# Reshaping a minibinder against the UPF0145 protein AciPR4_3146

The target was AciPR4_3146, a bacterial protein of the UPF0145 family. Its binding site combined a largely hydrophobic helical surface with a short stretch of strand and several charged side chains.

Target sequence: METGMVTTGLELPGFRIVRSLGIVRGIVVRSRSVFGTLGASLQTMIGGDITLYTDLCEKTREDAFRRMAQHGVEHGANAIIGMRYDANELMQGVTEVLAYGTAVYVEKI

Starting minibinder, 93 residues: SPYAVFERLARVPREYIEAGSSAAIEAESVATQVEIGEKKVREGKVSLRNVLLGFRPGFRGLIEQVEAAPPPNQDTLELYRRLLKIVEDELAN

The binder met this site mainly through its second and third helices. All structures and binding outcomes described here were computed, not measured. Each variant was built on, and compared with, the best design so far, called the reference. Substitutions always refer to the binder.

## The hydrophobic center and its edge

The first variant combined I36V and F59L. Ile36 in helix 2 had rested on target Asp55 and Leu56, and Phe59 in helix 3 on target Leu38. The pair was predicted to bind better and became the reference. Valine kept both partners and added target Lys59, while leucine only grazed Leu38. Smaller side chains may have let the helices settle more comfortably, though neither substitution was tested alone.

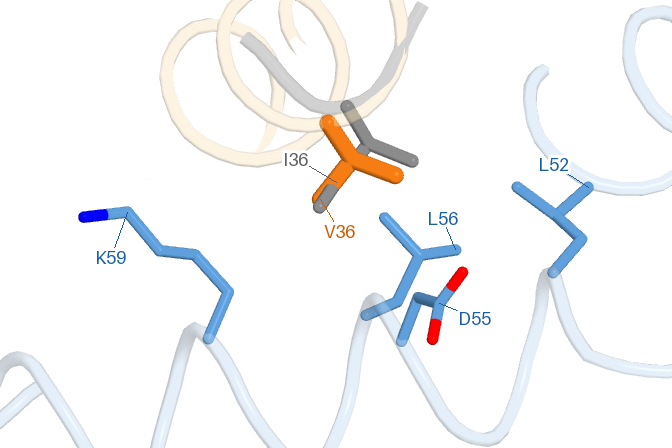
I36V, with the old side chain gray, the new one orange, and target Leu52, Asp55, Leu56 and Lys59 blue. The close-ups each come from a single predicted structure, whose polar contacts are dashed; the discussion ignores those that don't recur across predictions.

Next came K45N and Q65N. Loop residue Lys45 had brushed target Asp49, and Gln65 had hydrogen-bonded to target Thr37. This variant ranked lower. Asn45 found no lasting partner and Asn65 hardly reached Thr37, but these small peripheral changes left the cause uncertain.

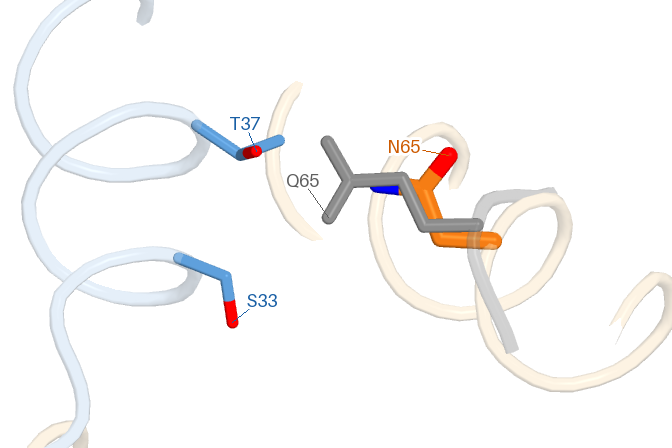
Q65N beside target Ser33 and Thr37.

Q33V and G37M changed helix 2. Gln33 had hydrogen-bonded to the target backbone amid Leu38, Leu42 and Leu56, whereas Gly37 had no persistent contact. The substitutions were predicted to boost binding and were carried forward. Val33 nestled against target Phe35, Leu38 and Leu56, and Met37 covered Leu42. Nonpolar packing plausibly suited this greasy patch better than an amide did. Binder Glu28 and Thr32 also gained polar contacts with target Arg30.

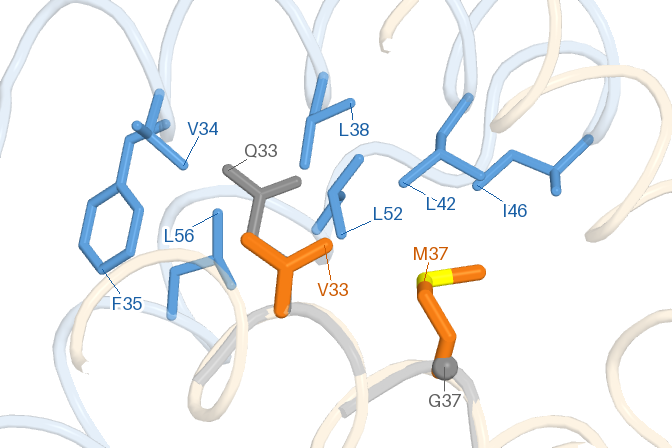
Q33V and G37M among target Phe35, Leu38, Leu42 and Leu56.

## The charged rim and the strand

K40Y was paired with L53E. Lys40 had formed salt bridges with target Asp49 and Asp55, and Leu53 had leaned on target Met45. The ranking was essentially unchanged, so the reference stayed. Tyrosine hydrogen-bonded to Asp55 and lay against target Ile46 and Ile50, perhaps offsetting the lost charge pairs. Glu53 still touched Met45.

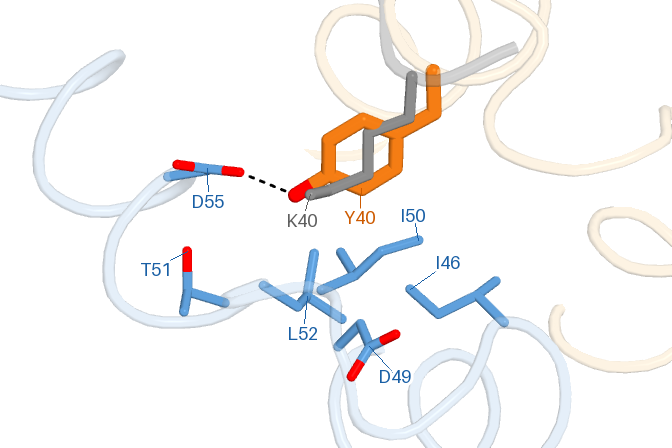
K40Y near target Ile46, Asp49, Ile50 and Asp55.

T32W and G58L replaced Thr32, which had hydrogen-bonded to target Arg30, and Gly58, whose backbone had bonded to target Ser41. The result was expected to be a far weaker binder. Tryptophan spread across the strand and leucine reached target Thr37 and Leu38, but both original bonds vanished, as did binder Glu28's bridge to Arg30. The added bulk probably disturbed the fit.

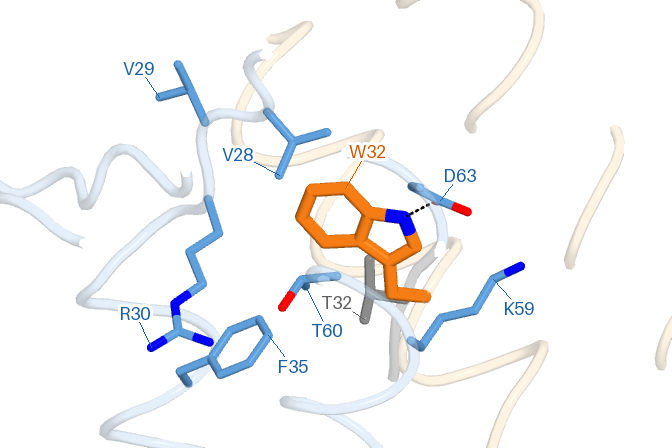
T32W with target Arg30, Phe35, Lys59 and Asp63.

I25Q and Q65M altered Ile25, which had lain along target Val29, Arg30 and Ser31, and Gln65, the partner of target Thr37. Together they were predicted to diminish binding. Gln25 retained only Val29, and Met65 merely skimmed the surface. Poorer coverage of the strand was one likely cost.

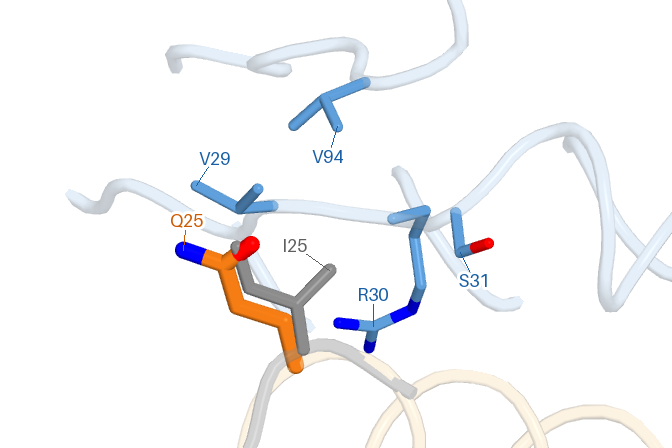
I25Q beside target Val29, Arg30 and Ser31.

Another variant carried E28R and V36I. Glu28 had formed salt bridges with target Arg30 and Arg67, while Val36 had touched target Asp55, Leu56 and Lys59. It ranked far lower. The restored isoleucine kept those neighbors, but Arg28 made no stable contact. Putting a positive charge near two arginines seemed the likelier problem, although isoleucine may have contributed.

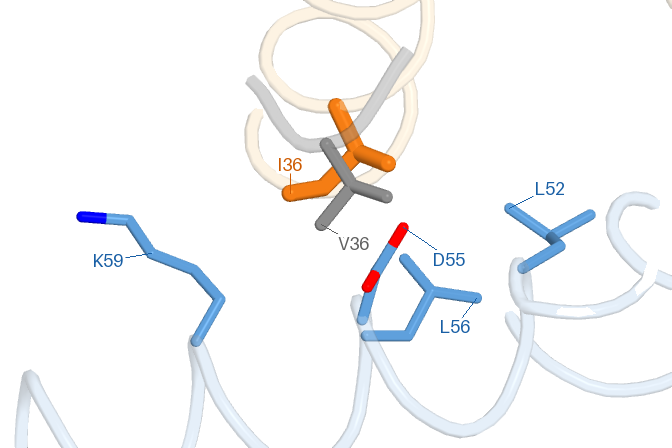
V36I against target Asp55, Leu56 and Lys59.

## The glycine face of helix 3

E28R appeared again with G54Y, changing both the partner of the target arginines and a glycine whose backbone had bonded to target Ser41. This design was predicted to bind far worse. Tyr54 preserved that bond and added packing on target Leu42, Thr44 and Met45, while Arg28 sat near target Arg67. Charge repulsion was a reasonable explanation, leaving tyrosine's own effect unknown.

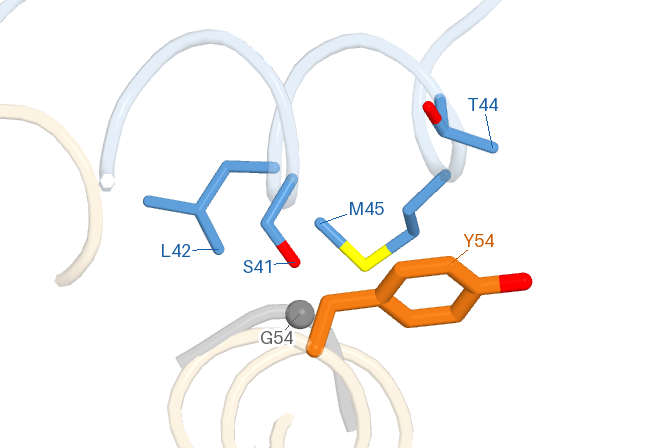
G54Y with target Ser41, Leu42, Thr44 and Met45.

G58W and Y80W replaced the other glycine bonded to target Ser41 and a helix 4 tyrosine that had grazed target Val34. They were predicted to diminish binding sharply. Both tryptophans touched Val34, and Trp58 made new hydrogen bonds, yet binder positions 54 and 58 both lost their bonds to Ser41. As with G58L, a large side chain may have prevented helix 3 from lying close.

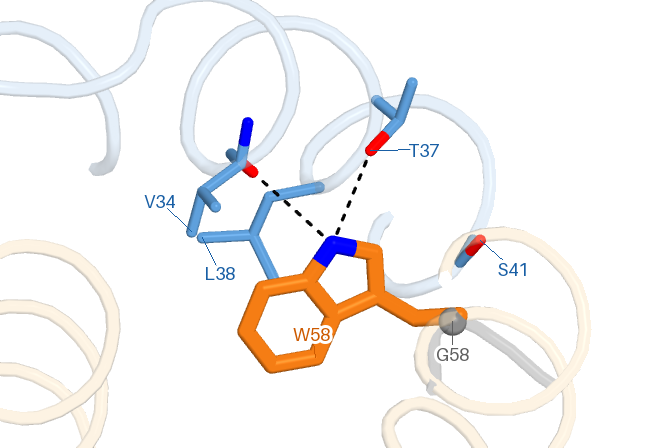
G58W near target Val34, Thr37, Leu38 and Ser41.

## Along helix 2

V33Y and K40Y changed the valine on target Phe35, Leu38 and Leu56 and the lysine bridging target Asp49 and Asp55. A weaker binder was expected. Tyr33 touched more residues and bonded to the target backbone, while Tyr40 again bonded to Asp55. Since the earlier K40Y variant had held level, crowding at position 33 was the more plausible cause.

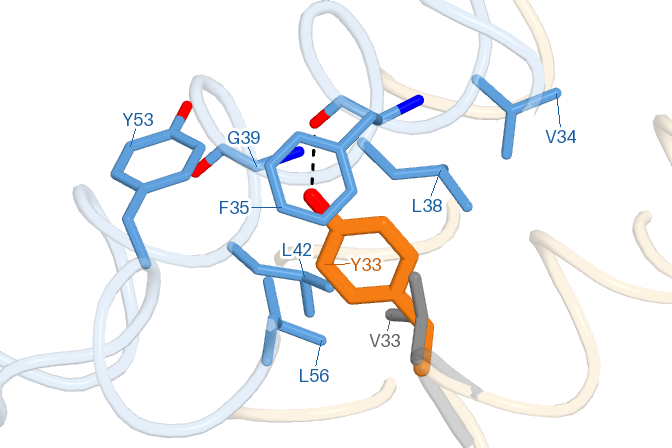
V33Y among target Phe35, Leu38, Gly39 and Leu56.

S29N came with K40M. Ser29 had hydrogen-bonded to the backbone of target Ser31, and Lys40 had paired with the target aspartates. The variant ranked lower. Asn29 added a backbone bond to target Val29, but binder Ile25 and Glu28 lost strand contacts, and Met40 could form no salt bridges. Either loss might have outweighed the new bond.

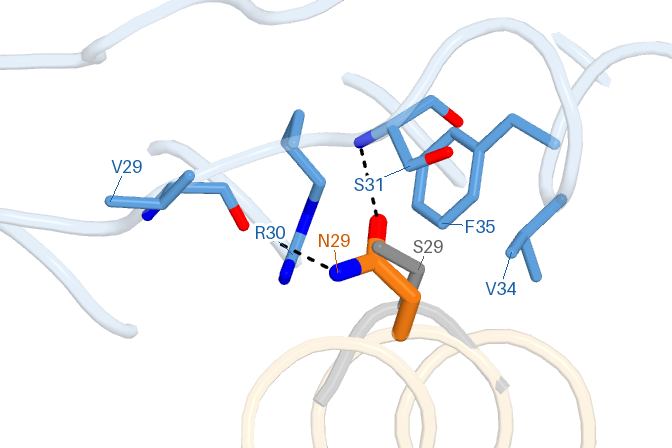
S29N beside target Val29, Ser31, Val34 and Phe35.

T32D and Q65G replaced the hydrogen-bonding partners of target Arg30 and Thr37, respectively. Predicted binding hardly moved, and the reference was retained. Asp32 formed salt bridges with target Arg30 and Lys59 but approached negatively charged Asp63, while Gly65 lost contact. Gains and losses may have canceled, or the Thr37 bond may have mattered little.

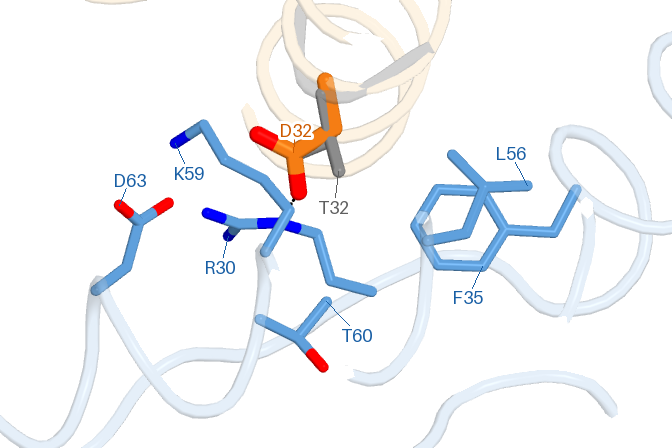
T32D with target Arg30, Lys59 and Asp63.

E26G and V36E followed. Glu26 had rested on target Val34, and Val36 on target Asp55, Leu56 and Lys59. The combination was predicted to bind worse. Glycine scarcely reached Val34, and Glu36 placed its negative charge beside Asp55. Repulsion, lost packing and glycine's tendency to loosen helices could each have contributed.

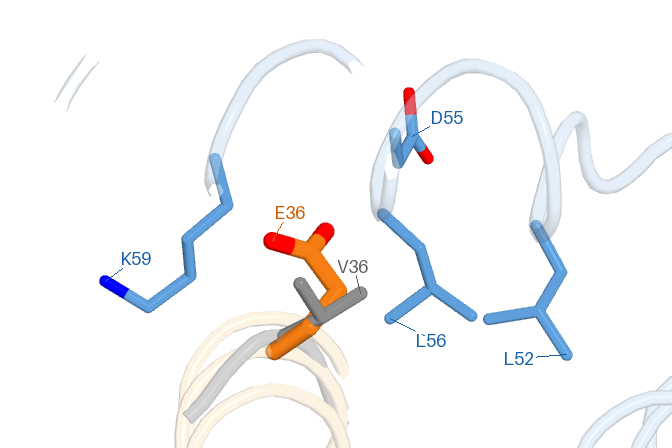
V36E near target Asp55, Leu56 and Lys59.

## Around target Val34 and Leu38

In helix 3, F55L and G61E changed Phe55, which had covered target Leu38 and Leu42, and Gly61, which had lightly touched target Thr37. This variant ranked about level and was not kept. Leu55 held both partners and Glu61 settled against Thr37, suggesting that position 55 did not require an aromatic ring.

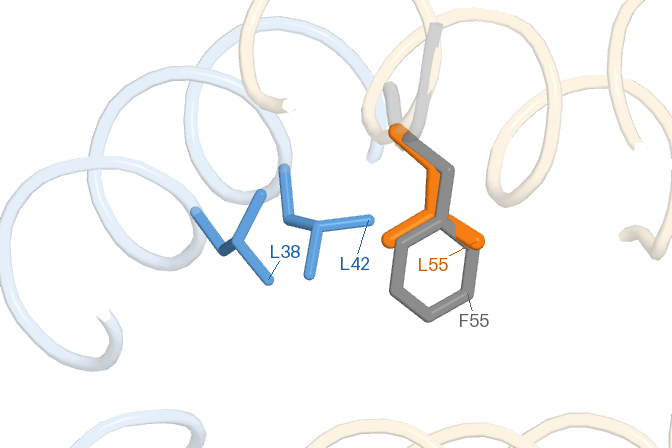
F55L against target Leu38 and Leu42.

I25E and V33I altered the isoleucine on the target strand and the valine on target Phe35, Leu38 and Leu56. The design was expected to be a weaker binder. Ile33 added target Val34, but Glu25, like glutamine before it, kept only target Val29. The repeated pattern suggested a preference for hydrophobic packing at position 25, although crowding at 33 remained possible.

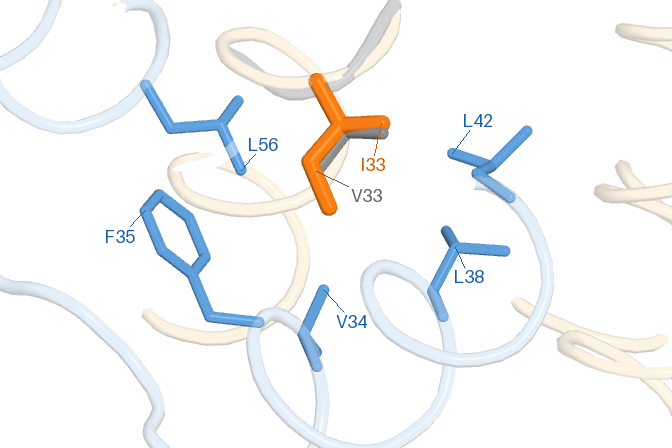
V33I among target Val34, Phe35, Leu38 and Leu56.

S29D and N50L replaced the serine bonded to target Ser31 and an asparagine resting on target Met45. The pair was predicted to bind much worse. Both contacts survived, but binder Glu28 lost its bridge to target Arg30, as it had in the S29N variant. Partly burying aspartate's charge may have been costly, though the contacts did not clearly explain so large a drop.

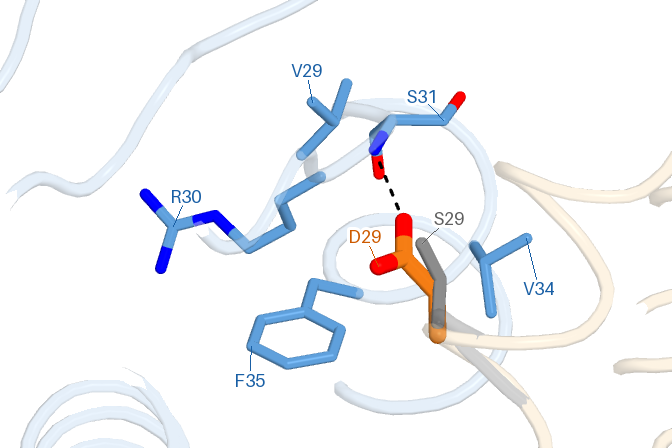
S29D beside target Arg30, Ser31, Val34 and Phe35.

## What this target wants from a binder

The best design carried Q33V, I36V, G37M and F59L. It ranked far higher than the start, and its interface was predicted with confidence.

Final sequence: SPYAVFERLARVPREYIEAGSSAAIEAESVATVVEVMEKKVREGKVSLRNVLLGFRPGLRGLIEQVEAAPPPNQDTLELYRRLLKIVEDELAN

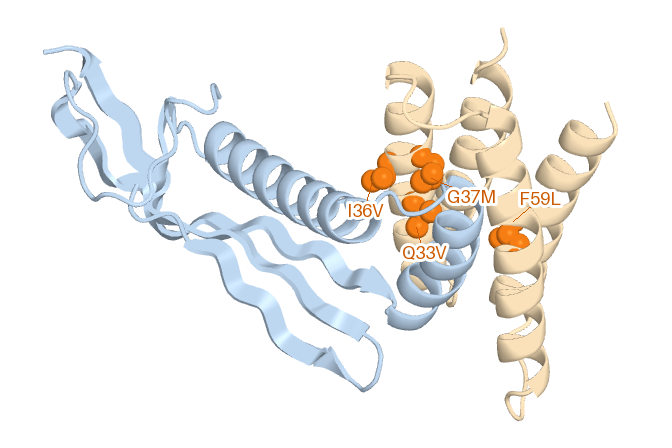
The final complex, with the target pale blue, the binder pale orange and the side chains changed from the start as orange spheres.

The predictions favored a closely fitting hydrophobic center: compact valines at binder positions 33 and 36, methionine at 37, and nonpolar residues at 55, 59 and 62 around target Leu38. Along the strand, they favored hydrophobic Ile25 and a small hydrogen-bonding Ser29 on the binder. At the rim, binder Glu28 matched the target arginines, Glu35 faced target Lys59, and Lys40 met the target aspartates, though tyrosine seemed tolerable at 40. Binder Gly58 appeared to leave room for helix 3 to bond to target Ser41.

The predictions argued against positive charge at binder position 28, acids at 29 or 36, polar residues at 25, and bulky side chains at 32, 33 or 58. Because substitutions came in pairs, these preferences remain inferences, but matching size and charge generally fared better than simply adding contacts.